Shaping a minibinder against Lautropia GTP cyclohydrolase

Our target is a GTP cyclohydrolase from Lautropia, possibly just one domain of it, with this sequence: MFVVSLSYTQPMAEVEKHLEAHRTWLDHAYAAGHLLMSGRKEPRTGGIIVMRASNLAAAQAILAEDPFHKAGVADYQITEFQLSKAAPALQDWLEA

We start from this 83-residue minibinder: SSYEEVLELVKKLRRAVEEGPKLMAVYYAQKLEEAAEEDGIDDEEFKELTNKFLQAIAKGDPAYPEYAELVAKVILELYKDMS

Backbone model:
């Protein structure tokens, strides 16, 4: 499991040009089963993504398809962790 | 059978590499890794080629389809040898 801290590296006007495409990428990544959850940082300096991948290379491959990455408007800090406990509604993620 | 299941995953991997999206190619490569683990396959060439495929996608390397094809060939050979 990976926690991804996405941080904007360009002005919001530049980031907003890619926002619709980024949301479409999120929809596709959720549909492919790669993502558990995601959300906007508060304050709005970027986002958080919680994802499953077999290793760091797989996580990086998934993230490389994000339009924010392709456009160079965001940087990604990736932290791997072992998912050992989850809320009852998320138990299926423990049984992988 | 395990071979037939892996063959279907390989066909889906090849299709995703050819037609996109790359997110689905990553999904099917991970499904092949899961199948190999479940079937007790611990093969260094398969692991190395799969990692090269994933790294090529991550780096925007246009060679990623070549690595996908090598992954497909190796995993199918491993499953033929099990029969």
């Amino acid at each position: 499991m990976f926690v991804v801290s996405l941080s904007y590296t360009q002005p919001m006007a530049e980031v907003e040009k890619h926002l619709e495409a980024h949301r479409t990428w999120l929809d596709h990544a959720y549909a492919a089963g790669h993502l558990l959850m995601s959300g906007r940082k508060e304050p709005r300096t970027g986002g958080i993504i919680v994802m499953r991948a077999s290793n760091l290379a797989a996580a990086q491959a998934i993230l490389a398809e994000d339009p924010f990455h392709k456009a160079g408007v965001a940087d990604y800090q990736i932290t791997e962790f072992q998912l050992s406990k989850a809320a009852p509604a998320l138990q299926d993620w423990l049984e992988a | 059978s395990s071979y037939e299941e892996v063959l279907e995953l390989v066909k889906k991997l090849r299709r995703a590499v050819e037609e996109g999206p790359k997110l689905m190619a990553v999904y099917y490569a991970q499904k092949l890794e899961e199948a190999a683990e479940e079937d007790g396959i611990d093969d260094e060439e398969f692991k190395e080629l799969t990692n090269k495929f994933l790294q090529a996608i991550a780096k925007g390397d246009p060679a990623y389809p070549e690595y996908a094809e090598l992954v497909a060939k190796v995993i199918l050979e491993l499953y033929k040898d099990m029969s």

The site is mostly helical. One stretch of the target presents His28, Ala29 and Ala32, followed by His34 in a loop. Another runs from the loop residues Ser54 and Asn55 into a helix bearing Ala57, Ala58, Gln60, Ala61, Ile62 and Glu65. The binder meets this surface with its second and third helices.

Every structure and binding effect here is computed, and none has been measured. Each candidate is made from the best design so far, which we call the reference, and is compared with it.

We begin with Leu54Val, on the binder's third helix, where the leucine rests against the target's Ala57 and Ala58. This mutation is predicted to impair binding, and the complex no longer has a pose we can trust. Valine is shorter and less comfortable in a helix, so it may struggle to reach two alanines that offer only methyl groups in return. We keep the starting design.

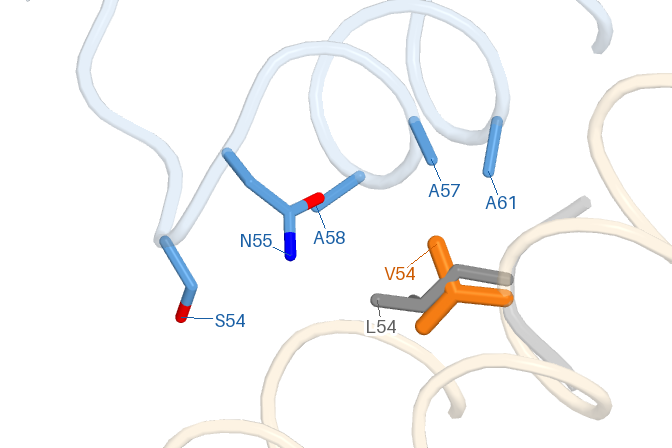
Leu54Val beside target Ala57 and Ala58, with the old side chain in gray, the new one in orange and target residues in blue. Only one of the repeated predictions is pictured each time, with dashes for its possible hydrogen bonds; the text counts only contacts that most of the models share.

The second candidate combines Leu54Ser with Ala58Gly. The leucine covers the same target alanines as before, while the binder's own Ala58 touches target Gln60 and Ala61. Together the mutations are computed to be unfavorable, again without a reliable pose. Both remove nonpolar surface, and glycine tends to loosen a helix, but we cannot divide the blame between them.

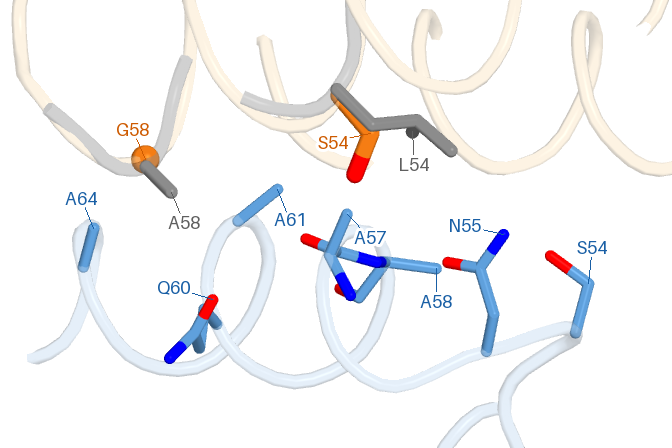
Leu54Ser and Ala58Gly, overlaid on the earlier design's pose, near target Ala57, Ala58, Gln60 and Ala61.

Now take Leu54Tyr, replacing that same leucine over target Ala57 and Ala58. It is predicted to boost binding greatly. The tyrosine lies against both alanines, and the binder's Asn51 gains a hydrogen bond to target Asn55, although binder Ala58 loses touch with target Ala61. Alanines leave a helix surface low and open, and a flat ring probably covers it better than leucine does. This candidate becomes the reference.

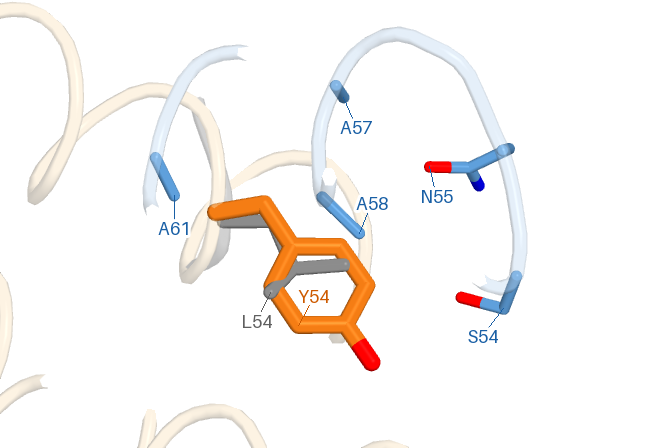
Leu54Tyr with target Asn55, Ala57, Ala58 and Ala61.

Leu23Tyr takes us to the binder's second helix, where the leucine sits among target His28, Ala29, His34 and Ile62. The mutation is predicted to impair binding severely, and no dependable placement of the binder emerges. With neighbors from both stretches of the target, this position may simply lack room for a long, rigid ring with a polar tip. Leu23 stays.

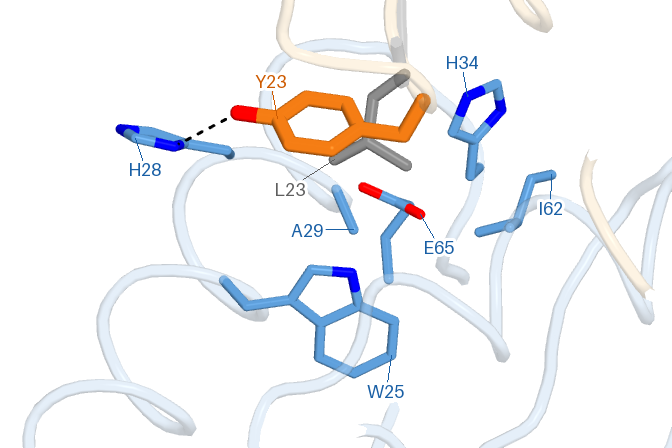
Leu23Tyr among target Trp25, His28, Ala29, His34, Ile62 and Glu65.

Next comes Tyr54Trp, exchanging the ring that lies on target Ala57 and Ala58 for a larger one. This is computed to be unfavorable. Tryptophan still reaches both alanines, while binder Val26 picks up target His34 and binder Ala58 regains target Ala61. Those contacts do not explain the result. Perhaps the bulkier ring sits less well on the patch, and we retain the tyrosine.

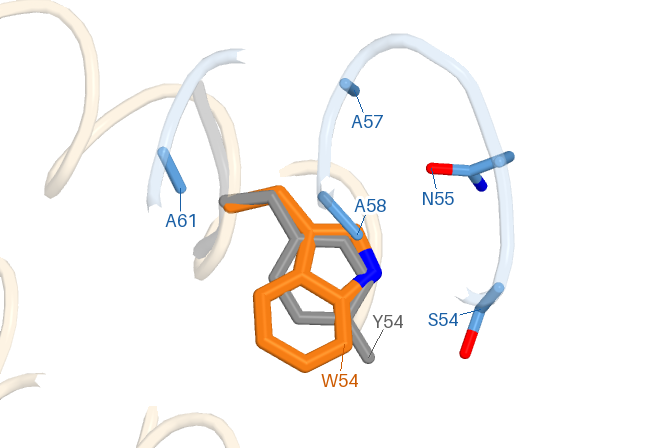
Tyr54Trp over target Ala57 and Ala58, with Ala61 nearby.

The following candidate carries Asn51Ile and Asp81Glu. Asn51, on the third helix, makes the hydrogen bond to target Asn55, whereas Asp81, on the fourth, has no lasting contact with the target. The pair is predicted to improve binding. Ile51 gives up the hydrogen bond and nestles against target Asn55 and Ala57, and Glu81 stays out of the interface. An exposed hydrogen bond competes with water, so trading it for nonpolar packing could pay, though neither mutation is tested alone. Both enter the reference.

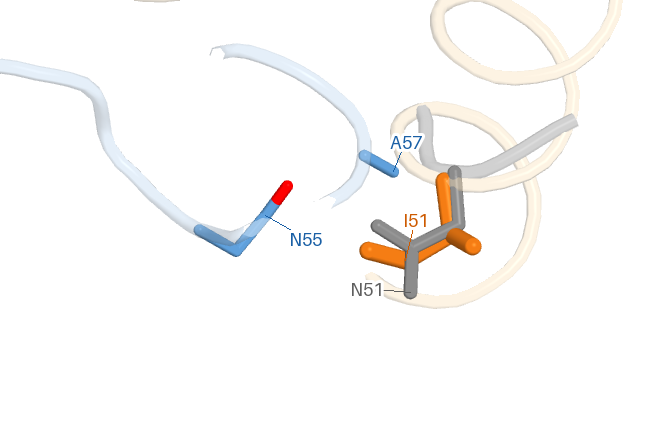
Asn51Ile next to target Asn55 and Ala57.

With Gln30Thr we return to the second helix. The glutamine leans on target Ser54 and hydrogen bonds to both its backbone and its side chain. Here the change is predicted to diminish binding. Threonine only grazes the serine, and binder Leu23 loses contact with target Glu65. The likely difficulty is reach, since threonine is polar but too short to take over the glutamine's bonds.

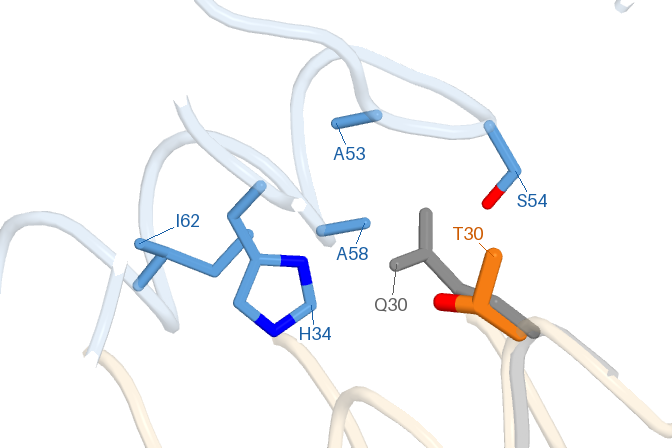
Gln30Thr near target His34 and Ser54.

Gln30Leu puts a nonpolar side chain in place of that glutamine and its hydrogen bonds to target Ser54. It too is computed to be unfavorable. Leucine does pack against the serine, but it cannot hydrogen bond, and binder Ile51 slips away from target Ala57. In these surroundings, the packing apparently fails to repay the lost polar interactions. The reference keeps Gln30.

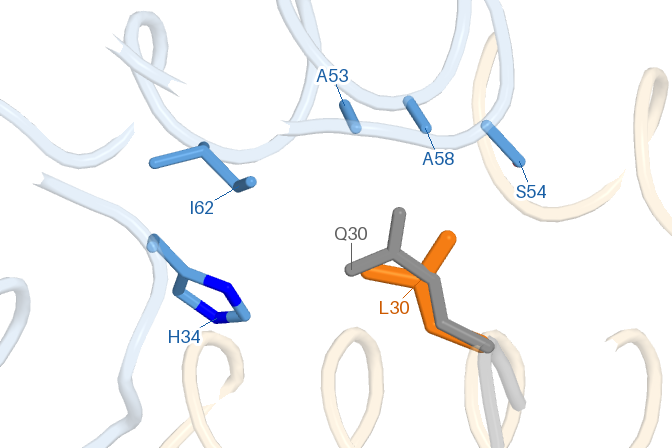
Gln30Leu near target His34 and Ser54.

One helical turn along, we try Glu33Asn, where the glutamate also hydrogen bonds to target Ser54. The substitution is predicted to impair binding. Asparagine scarcely meets the serine, and although binder Gln30 gains target Ala58, Leu23 loses target Glu65. A shorter, neutral side chain is probably a poorer partner for the serine than a carboxylate on a longer arm. Glu33 remains.

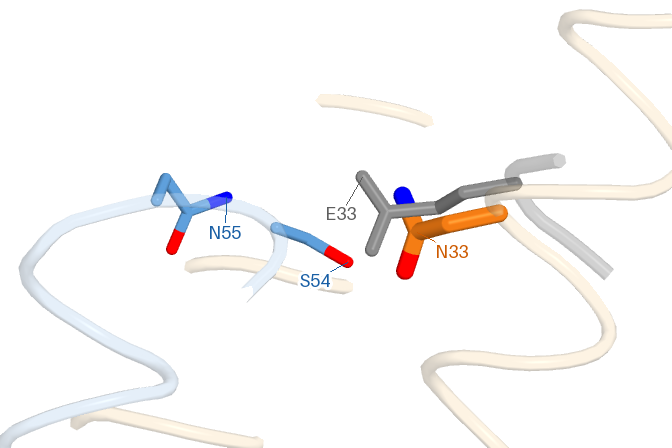
Glu33Asn facing target Ser54 and Asn55.

Now we pair Glu19Lys with Gln30Leu. Glu19, on the first helix, makes no persistent target contact, and Gln30 is still bonded to target Ser54. This combination is predicted to diminish binding. Lys19 finds no partner, Leu30 rests on the serine, and Ile51 again loses target Ala57. That repeats what we saw with Gln30Leu alone, so we need not invoke the lysine to explain it.

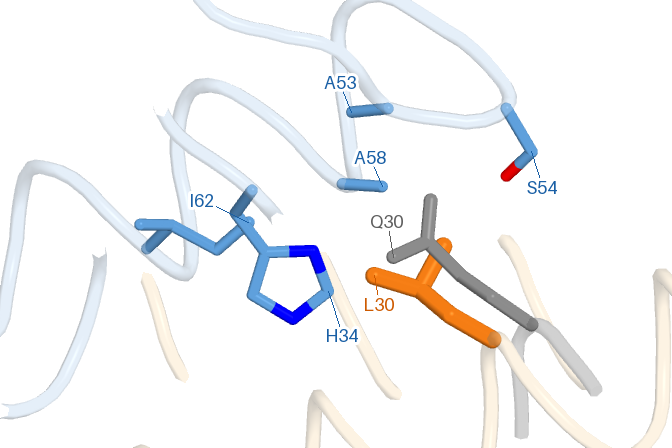
Gln30Leu, from the candidate that also carries Glu19Lys, with target His34 and Ser54.

Lys59Gln alters a residue on the third helix that does not regularly touch the target. Predicted binding is essentially unchanged. The glutamine makes no steady contact either, which suggests that this charge matters little to the interface. The reference stands.

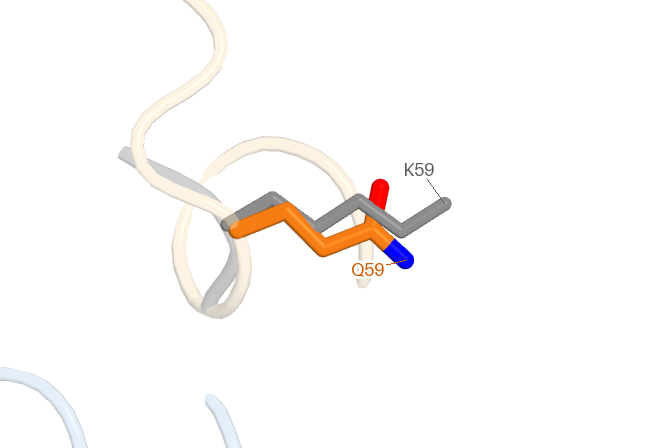
Lys59Gln, with no target residue close enough to be drawn.

Consider Tyr27Phe together with Gln30Leu. In the reference, Tyr27 touches only target Ala32, while Gln30 holds its hydrogen bonds to target Ser54. The two mutations are computed to be favorable. Phe27 now packs against target His28, Ala29, Ala32, His34 and Ile62, and Leu30 reaches His34 as well as Ser54. Their neighbors adjust: binder Leu23 gives up His28 and Ala29, Val26 trades Ile62 for Ala61, and Tyr54 also gains Ala61.

Burying a hydroxyl without a partner is costly, so removing it plausibly lets the ring settle between the two stretches of the target. Because Gln30Leu alone is predicted to impair binding, the gain appears to depend on Phe27. We never see Tyr27Phe alone, however, so the leucine may be either helping or merely tolerated. We carry both forward.

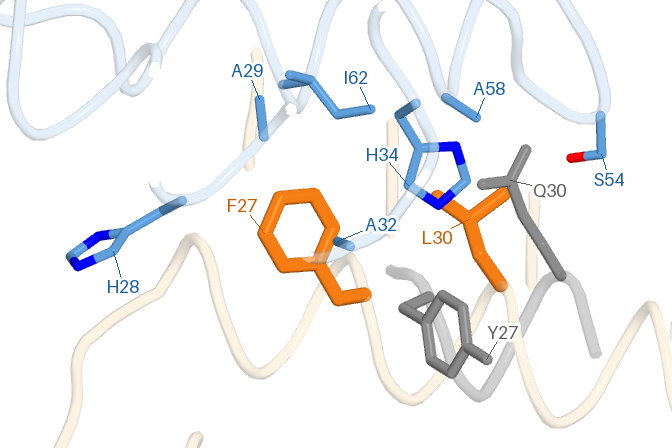
Tyr27Phe and Gln30Leu with target His28, Ala29, Ala32, His34, Ser54 and Ile62.

On this new reference we try Glu19Lys by itself, reversing the charge of a residue with no stable target contact. It is computed to be roughly neutral. The lysine also stays clear of the target, so the interface seems indifferent to this swap, and we do not adopt it.

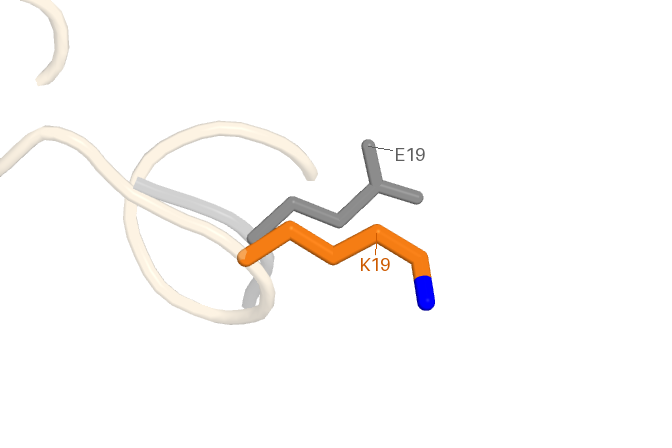
Glu19Lys, with no target residue near enough to show.

Glu37Ala trims a side chain on the second helix that has no regular partner on the target. Binding is predicted to stay about the same. Alanine gains no contact and suits a helix well, so there is presumably little to win or lose. We leave Glu37 in place.

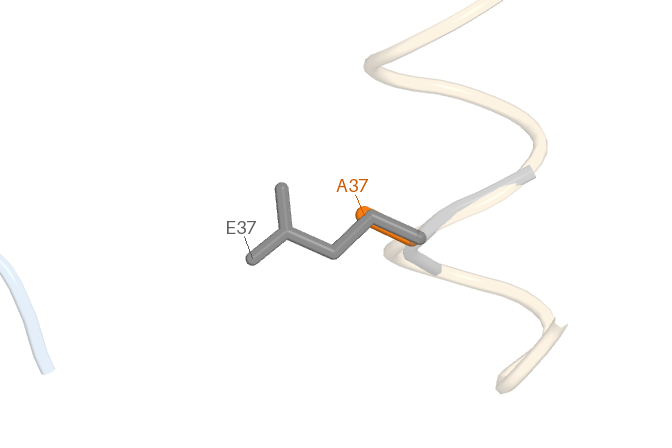
Glu37Ala, without any target residue in drawing range.

Another candidate joins Pro21Asp, in the loop before the second helix, with Glu48Arg on the third. Neither original residue holds a steady contact with the target. The pair is predicted to diminish binding sharply. Neither replacement engages the target, and the only contact change is that binder Val26 regains target Ile62, which does not account for the loss. Proline may help set the shape of the loop leading into Lys22 and Leu23, or the altered charges may matter, but we cannot separate these possibilities. Both mutations are dropped.

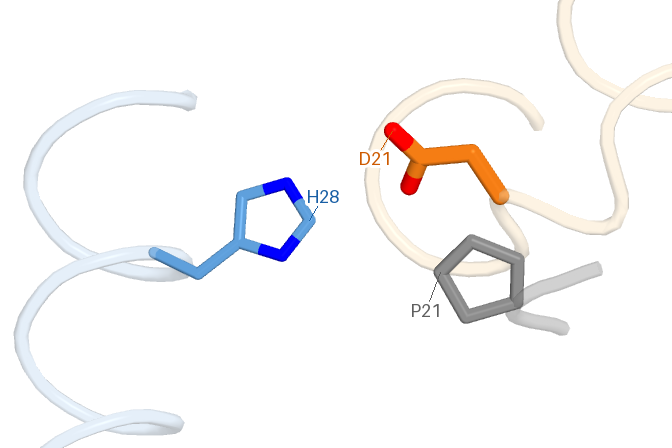
Pro21Asp near target His28.

We turn to Lys22Leu with Glu33Lys, toward opposite ends of the second helix. Lys22 lies against target Glu65, with which it forms a salt bridge in the starting design, and Glu33 hydrogen bonds to target Ser54. This candidate is computed to be strongly unfavorable, and its pose is too uncertain to read contacts from. It removes a positive charge beside a target glutamate and replaces a hydrogen bond acceptor with a donor. Either could be responsible, so the reference is unchanged.

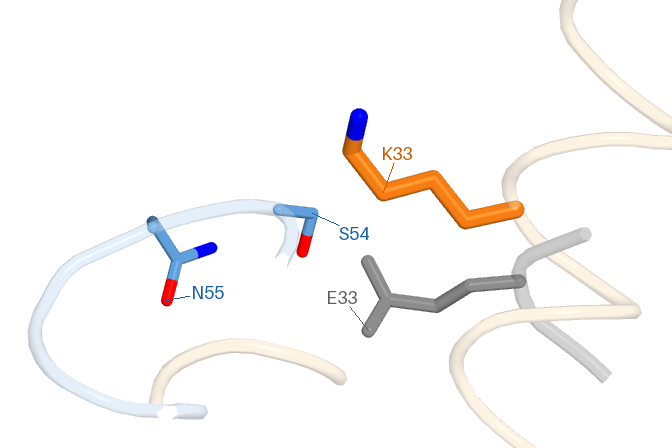
Glu33Lys, from the candidate that also carries Lys22Leu, beside target Ser54 and Asn55.

The best design overall is therefore the one that introduced Phe27 and Leu30, and it also carries Ile51, Tyr54 and Glu81. It is predicted to improve binding greatly over the start, with a confidently modelled interface. Here is its sequence: SSYEEVLELVKKLRRAVEEGPKLMAVFYALKLEEAAEEDGIDDEEFKELTIKFYQAIAKGDPAYPEYAELVAKVILELYKEMS

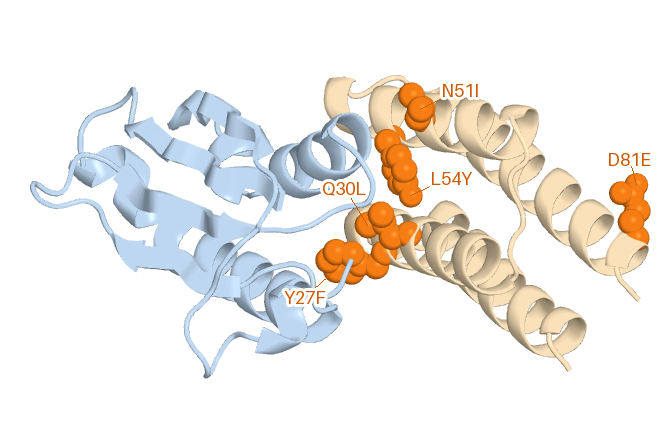
The final complex, with the target in pale blue, the binder in pale orange and side chains that differ from the start as orange spheres.

So what does this target want? The predictions favor nonpolar coverage of its alanine-rich helices, with side chains sized to each spot. On the binder, that means phenylalanine at 27, between target His28, Ala29, Ala32, His34 and Ile62, and tyrosine at 54, across target Ala57, Ala58 and Ala61. Leucine suits position 23, where it ends up against target Trp25, Ile62 and Glu65. Val26, Ile57 and Ala58 complete the packing around target Gln60 and Ala61. Isoleucine at 51 is favored in company with Glu81, though neither holds a steady contact in the final model.

At the edges, the predictions favor keeping Lys22 beside target Glu65 and a long hydrogen bond acceptor, Glu33, at target Ser54. Position 30 depends on context: glutamine is preferred alongside Tyr27, and leucine is supported only alongside Phe27. The changes to avoid are small residues or tryptophan at 54, tyrosine at 23, and shorter polar residues at 30 or 33. The tested swaps at 19, 37 and 59 make little predicted difference, but the paired change at 21 and 48 warns us that a residue without target contacts is not always free to vary.